User: The site on this glyoxalase mixes exposed aromatic and aliphatic side chains with acidic loops. How can a minibinder cover the greasy parts while satisfying the polar groups among them?

Target: MTPSIPGVDVLFVAGFGPIVTSLPASYALYVDTLKLPLKPVAEGSDYLVSDVMDGVKHFALWPLSQASESCFGQGSWPADLPEPQSWLEFEVADMAEATEALKVQGYALLVENRLEPWGQQVTRFLSPEGILIGVTYTPWLRD

Starting binder: SEREEVLRRIYEEFERDPNSDAGYIILHPAFPYYAKFLTEEDIERILEFLKKKSPRGYKVLKERVEKLRRKQ

The two are predicted to dock like this:
């Protein structure tokens, strides 16, 4: 009999989007062509977001420099790591359990159960596909 | 307290970077949740702070607060 391995309990997809390196090119596709209802998080911001699209709670074009700042505290993505082209977040029941399970399974965590300035707890790593995966606790999605 | 934490996050982020996208997340998608912990006086003080420190942040929060008030 194989004992149950404690693991990640995913509740829902918290958000998804491309990681962008050329905002004009990405804007032309996602906003001008696909007509997605994306707006800067504030006027002049390169982070374009929608929380009103059916099927996704938070969709955003996330600049690579901002993702790199989030993961490493620097605006340049490390040259020795795969450059992600998208981000994907899974809300989990328990951040400590999920983070530990990922470590036990051997994933190289870029961010380990950190409370972000905006109030979300995150653990981040690169998937085999090169997607920037997060497991999250997001207070305003639990309300 | 949640109130103290929310106030600290807002003031620290915009002191660090008047154009903080992390700060803008607090003021926009997260704000309906965080507003539950704040008084009207807290919100007015934040608006006064942002008006000087981050005019873009001020505009974001003002529109968000107006939207929340219309739902009441």
């Amino acid at each position: 009999m194989t004992p149950s391995i404690p693991g990640v309990d995913v509740l829902f997809v918290a958000g998804f989007g491309p990681i962008v390196t050329s905002l004009p090119a990405s804007y032309a596709l996602y906003v001008d062509t696909l007509k997605l209802p994306l707006k800067p998080v504030a006027e002049g911001s390169d982070y374009l977001v929608s929380d009103v699209m059916d099927g996704v709670k938070h969709f955003a074009l996330w600049p690579l420099s901002q993702a790199s700042e989030s993961c490493f505290g620097q605006g340049s993505w490390p040259a020795d790591l795969p450059e992600p082209q998208s981000w994907l977040e899974f809300e989990v029941a328990d951040m400590a359990e999920a983070t530990e399970a990922l470590k036990v399974q051997g994933y190289a965590l870029l961010v380990e159960n950190r409370l972000e300035p905006w109030g979300q707890q995150v653990t981040r790593f690169l998937s085999p596909e090169g997607i920037l995966i997060g497991v999250t606790y997001t207070p305003w999605l639990r309300d | 307290s949640e109130r103290e934490e929310v106030l600290r996050r807002i003031y620290e982020e915009f002191e660090r970077d008047p154009n903080s996208d992390a700060g803008y997340i607090i003021l926009h998608p997260a704000f309906p949740y965080y507003a539950k912990f704040l008084t009207e006086e807290d919100i007015e003080r934040i608006l006064e702070f942002l008006k000087k420190k981050s005019p873009r942040g001020y505009k974001v929060l003002k529109e968000r607060v107006e939207k929340l008030r219309r739902k009441q």

Reply: Burying nonpolar surface generally helps, but polar groups that lose their water need new partners. All structures and binding effects here are computed predictions that only experiments could confirm.

User: What does the replacement Y24M do, in the binder's second helix?

Reply: Tyr24 has no dependable contacts, since the starting binder cannot be placed with confidence. The new design is superior by the score and becomes the working design. Met24 lies against target Val41 and Ala42, where a flexible, nonpolar chain probably fits better than a ring.

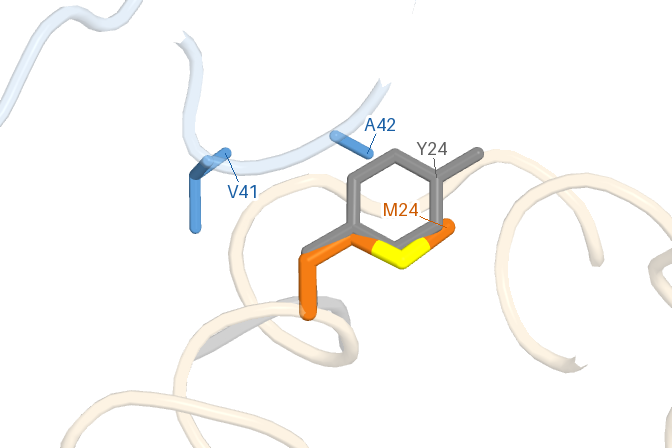
Y24M, with the old side chain gray, the new one orange and target Val41 and Ala42 blue. In every panel, a dashed line is a polar contact in that particular model; some don't hold up in repeat predictions, and the text doesn't count them.

User: And R56I, in the fourth helix?

Reply: Arg56 hydrogen-bonds to the backbone of target Glu43. By the score, this design is far inferior, and its placement is uncertain. Isoleucine's side chain cannot donate that bond.

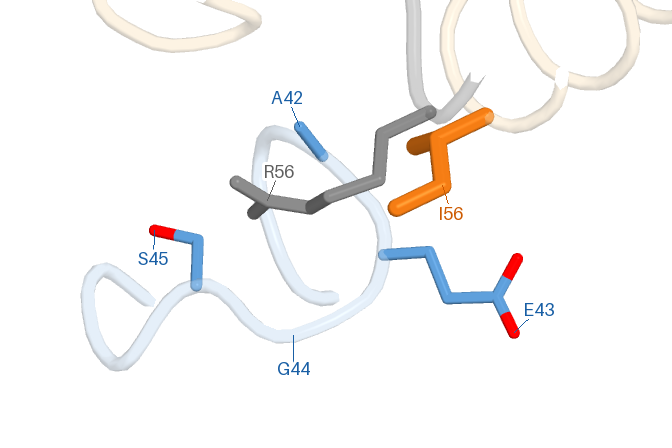
R56I beside the target loop from Ala42 to Ser45.

User: What about E13L, in the first helix?

Reply: Glu13 rests against target Pro117. Leucine proves inferior by the score, with no reliable pose. Extra greasiness alone apparently does not suit this spot.

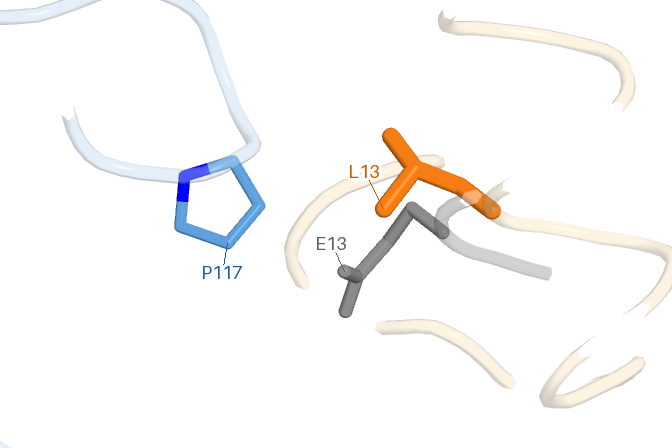
E13L near target Pro117.

User: How does Y34F fare?

Reply: Tyr34, in the second helix, touches target Trp140 and hydrogen-bonds to the backbone of target Trp118. The design is inferior by the score and has no settled position. Only the hydroxyl is removed, so its bond probably matters.

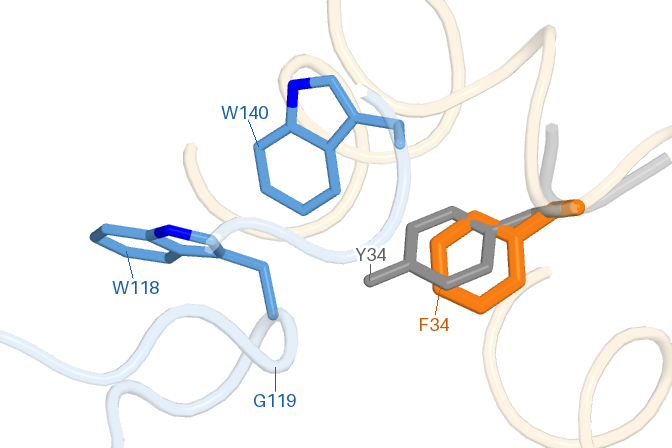
Y34F with target Trp118, Gly119 and Trp140.

User: And Y33D, next door?

Reply: Tyr33 covers target Pro139, Trp140 and Asp143. The result is far inferior by the score, without a dependable pose. Aspartate likely gives up the ring's broad contact while bringing negative charge near another acid.

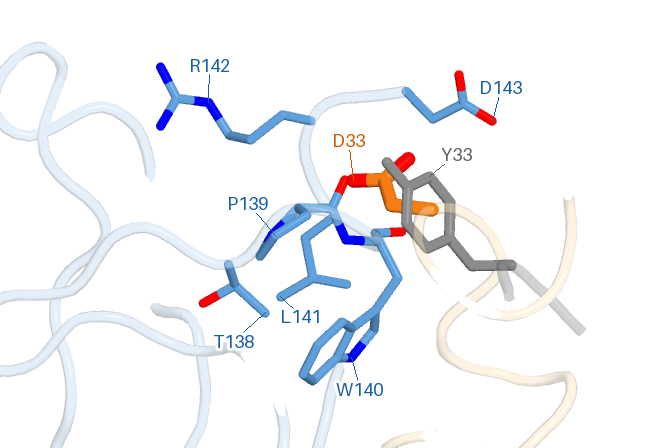
Y33D overlaid on the earlier pose, beside target residues Thr138 to Asp143.

User: What happens with R56Q?

Reply: Here again the arginine's bond to target Glu43 is at stake. Glutamine is inferior by the score, and the placement becomes doubtful. It can donate hydrogen bonds, but may lack the necessary reach or charge.

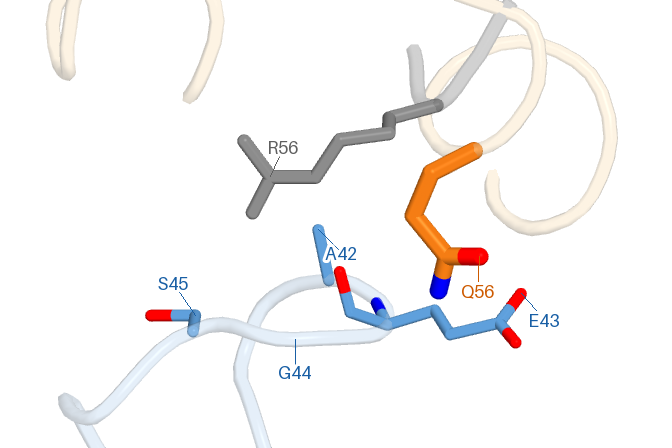
R56Q overlaid on the earlier pose, beside target Ala42 to Ser45.

User: And Y33K?

Reply: This swaps the ring lying on target Pro139, Trp140 and Asp143 for a positive chain. By the score it is far inferior, with no trustworthy pose. Since both charges fare badly, the ring's packing is probably what counts.

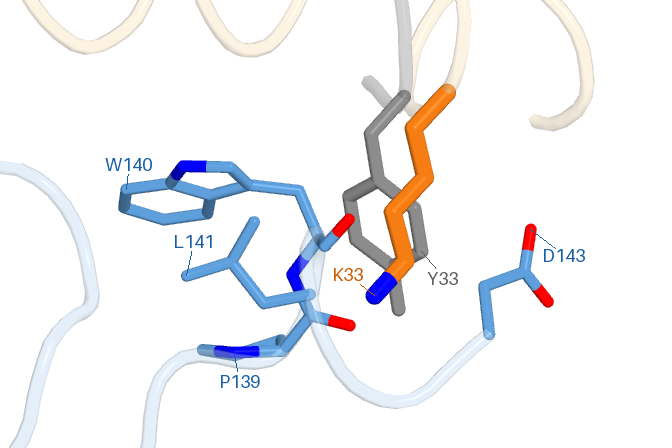
Y33K overlaid on the earlier pose, with target Pro139, Trp140, Leu141 and Asp143.

User: What does M24H do?

Reply: Met24 contacts target Val41 and Ala42. Histidine gives a design far inferior by the score that cannot be placed reliably. Like tyrosine, it may be too rigid and polar for this small nonpolar patch.

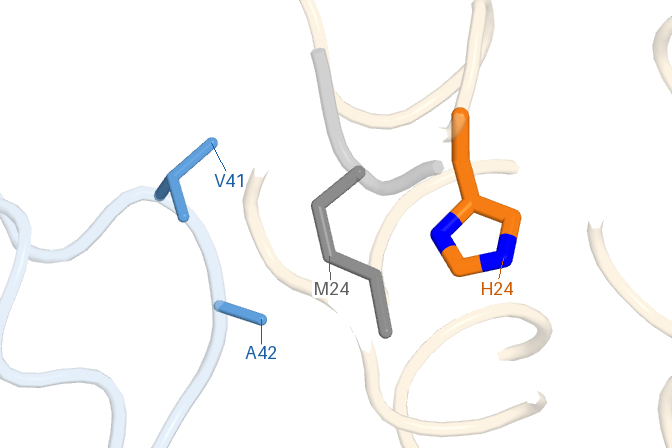
M24H overlaid on the earlier pose, with target Val41 and Ala42.

User: How about R9W, in the first helix?

Reply: Arg9 lies along target Pro117, Trp118 and Gly119. The design is about level by the score, so arginine stays. Trp9 meets target Leu115 and Gly119, suggesting that a large side chain can serve without a charge.

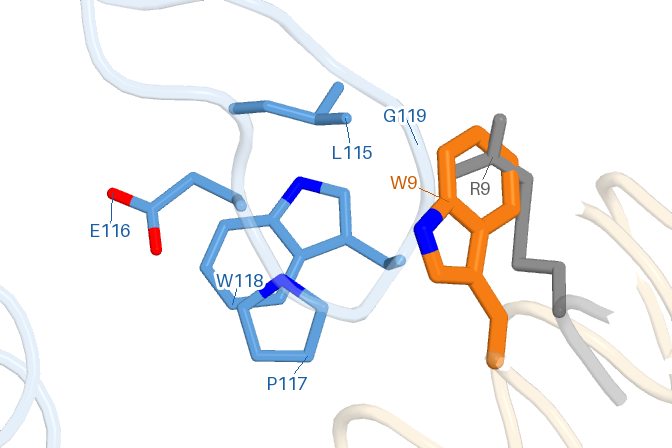
R9W beside target Leu115 to Gly119.

User: And R9T?

Reply: The same contacts with target Pro117 through Gly119 are in play. Threonine comes out far inferior by the score, leaving the pose uncertain. It is probably too short to span the gap.

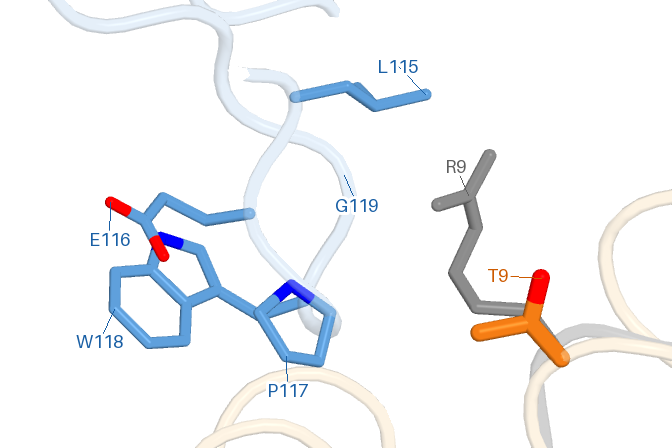
R9T overlaid on the earlier pose, beside target Leu115 to Gly119.

User: What of A30P, in the second helix?

Reply: Ala30 sits against target Trp140. Proline is superior by the score and joins the working design. It keeps that contact, while binder Asp21, Ile26 and His28 newly meet target Gln66, Pro117 and Val41, respectively. Proline restricts the backbone, which may seat this stretch better.

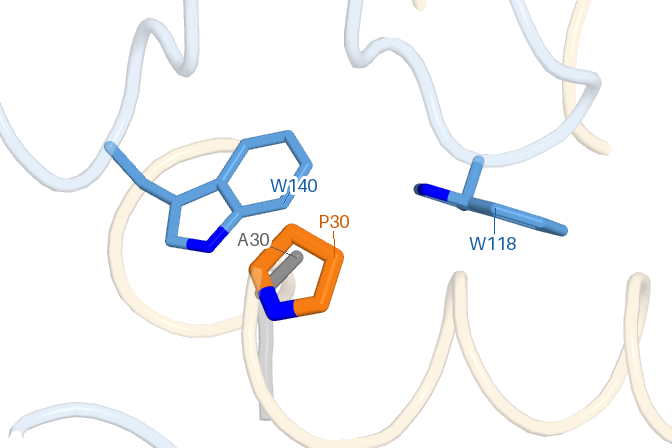
A30P with target Trp118 and Trp140.

User: And E13I?

Reply: Glu13 touches target Pro117. By the score, the design is far inferior. Ile13 touches the same proline, so contacts do not explain the drop. As with leucine, losing an acidic, water-friendly group may be costly.

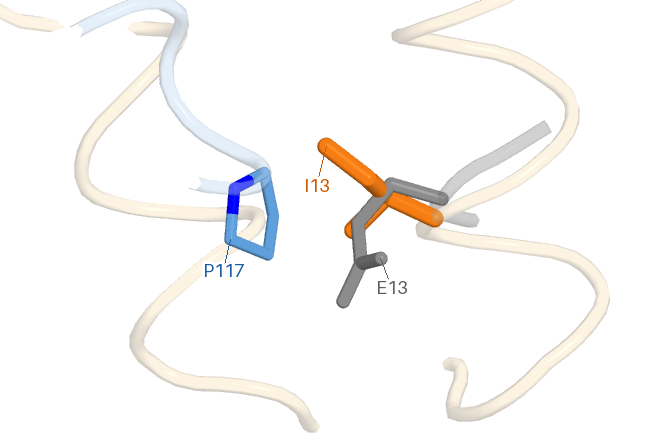
E13I near target Pro117.

User: What does P29T do?

Reply: Pro29, in the second helix, only grazes target Asp51, His58 and Trp140. This design is superior by the score and becomes the working design. Thr29 settles against His58 and Trp140. That closer fit seems to outweigh contacts lost elsewhere: binder Glu13 with target Pro117, and binder Asp21 with target Val41 and Ser45.

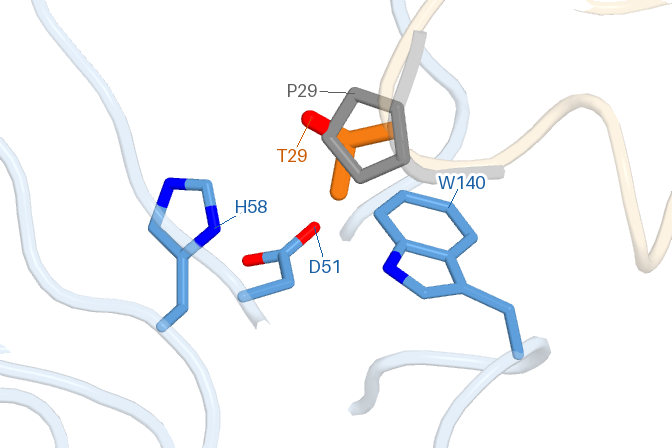
P29T with target Asp51, His58 and Trp140.

User: How does R9V compare?

Reply: Arg9 now hydrogen-bonds to the backbone of target Pro117, besides lying along Pro117 through Gly119. Valine is far inferior by the score. It scarcely reaches Pro117, which, together with threonine and tryptophan, points to a need for size.

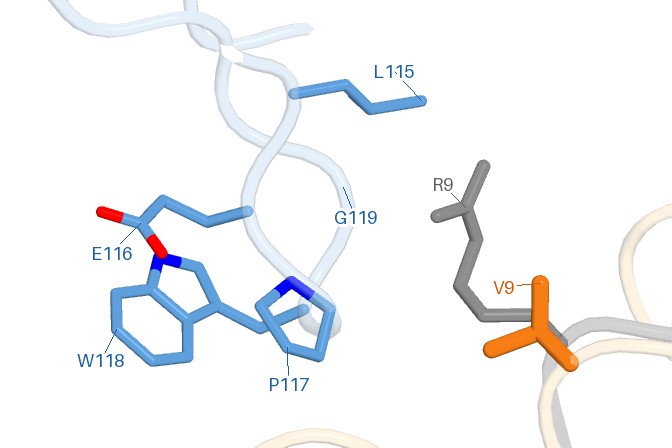
R9V beside target Leu115 to Gly119.

User: And R56D?

Reply: Arg56 still bonds to the backbone of target Glu43. The design is inferior by the score. Asp56 hardly meets Glu43, although binder Met24 regains contact with target Val41. A short acid cannot donate the bond and may be repelled by the glutamate.

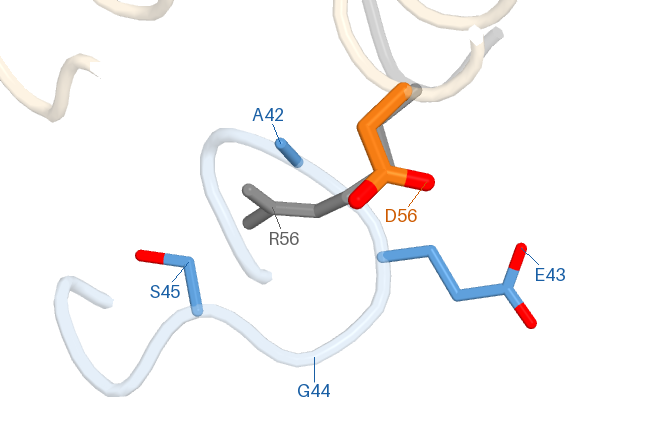
R56D beside target Ala42 to Ser45.

User: What about I26L, in the second helix?

Reply: Ile26 rests on target Pro117 and Trp118. By the score leucine is superior, and the working design takes it up. Leu26 keeps only Trp118, while binder Ile25 gains target Tyr47. Binder Arg9 and Asp21 lose hydrogen bonds to target Pro117 and Gln66. The contacts leave the gain unclear, though leucine generally suits helices better.

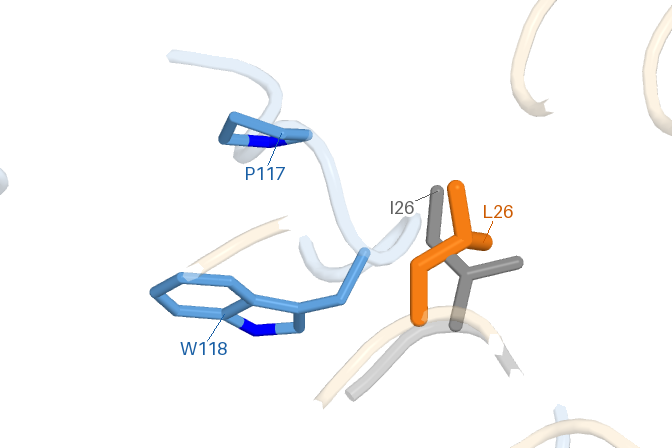
I26L with target Pro117 and Trp118.

User: What does E13L do in this background?

Reply: Glu13 is back against target Pro117 in the working design. The replacement is inferior by the score. Leu13 just brushes Pro117, and binder Arg9 loses target Pro117 and Gly119. Perhaps the glutamate helps position that arginine, one helical turn away.

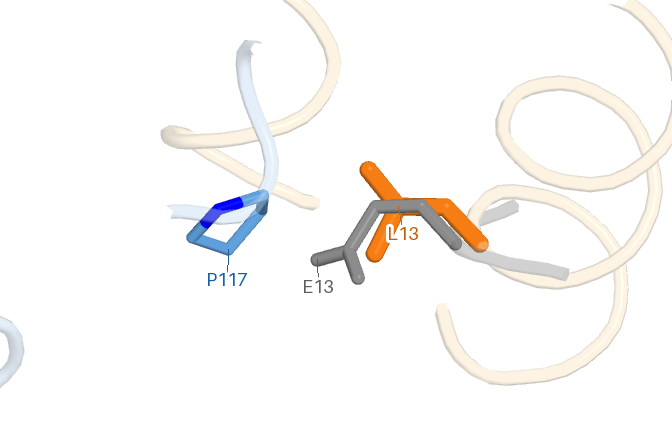
E13L near target Pro117.

User: And V60F, in the fourth helix?

Reply: Val60 sits against target Ala42. This design is far inferior by the score. Phe60 makes only glancing contact with target Val41, even as binder Asp21 gains hydrogen bonds to target Ser45 and Gln66, and binder Thr29 gains one to target Asp51. The ring is probably too bulky and shifts the fit.

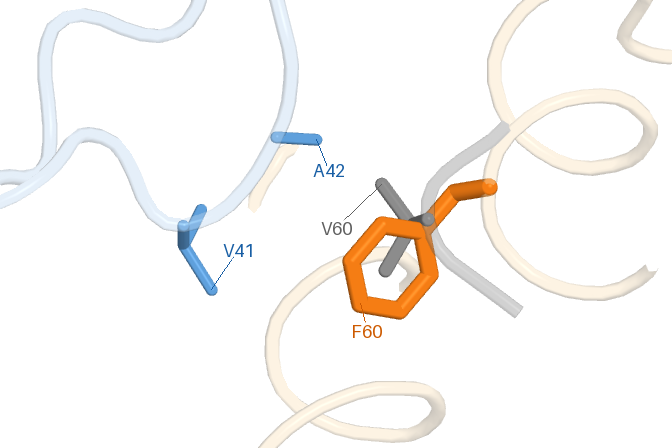
V60F with target Val41 and Ala42.

User: Which design is best overall?

Reply: The one carrying Y24M, A30P, P29T and I26L. It is far superior to the start by the score, with a confidently predicted interface.

Final binder: SEREEVLRRIYEEFERDPNSDAGMILLHTPFPYYAKFLTEEDIERILEFLKKKSPRGYKVLKERVEKLRRKQ

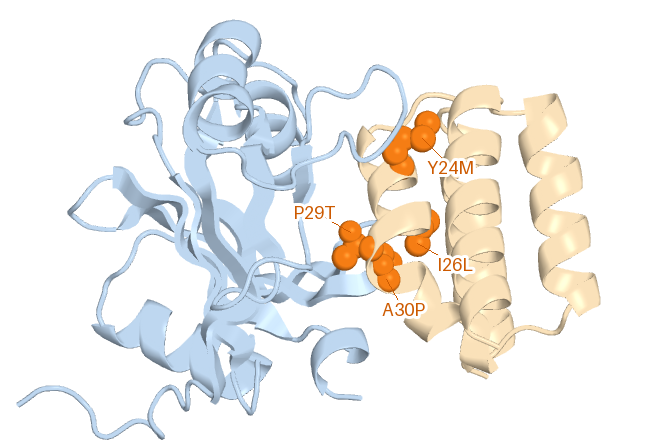
The final complex, with the target pale blue, the binder pale orange and side chains differing from the start as orange spheres.

User: So what does this target want from a binder?

Reply: The predictions favor a second helix fitted closely around target Trp118 and Trp140. Binder Ala22, Ile25 and Leu26 cover the former, and compact Thr29 and Pro30 meet the latter. Binder position 33 favors an aromatic ring, and position 34 a tyrosine whose hydroxyl reaches the target backbone.

Against target Ala42, they favor flexible, nonpolar Met24 and small Val60. Near target Pro117, binder position 9 needs a large side chain, and position 13 does best as glutamate. Target Glu43 takes a backbone hydrogen bond from binder Arg56. Binder Lys59 and Lys36 form modelled salt bridges with target Glu43 and Asp143, though neither lysine is tested.

In the binder, the predictions argue against polar rings at 24, charges at 33, short side chains at 9, aliphatic ones at 13, bulk at 60, and giving up the hydrogen-bond donors Tyr34 and Arg56.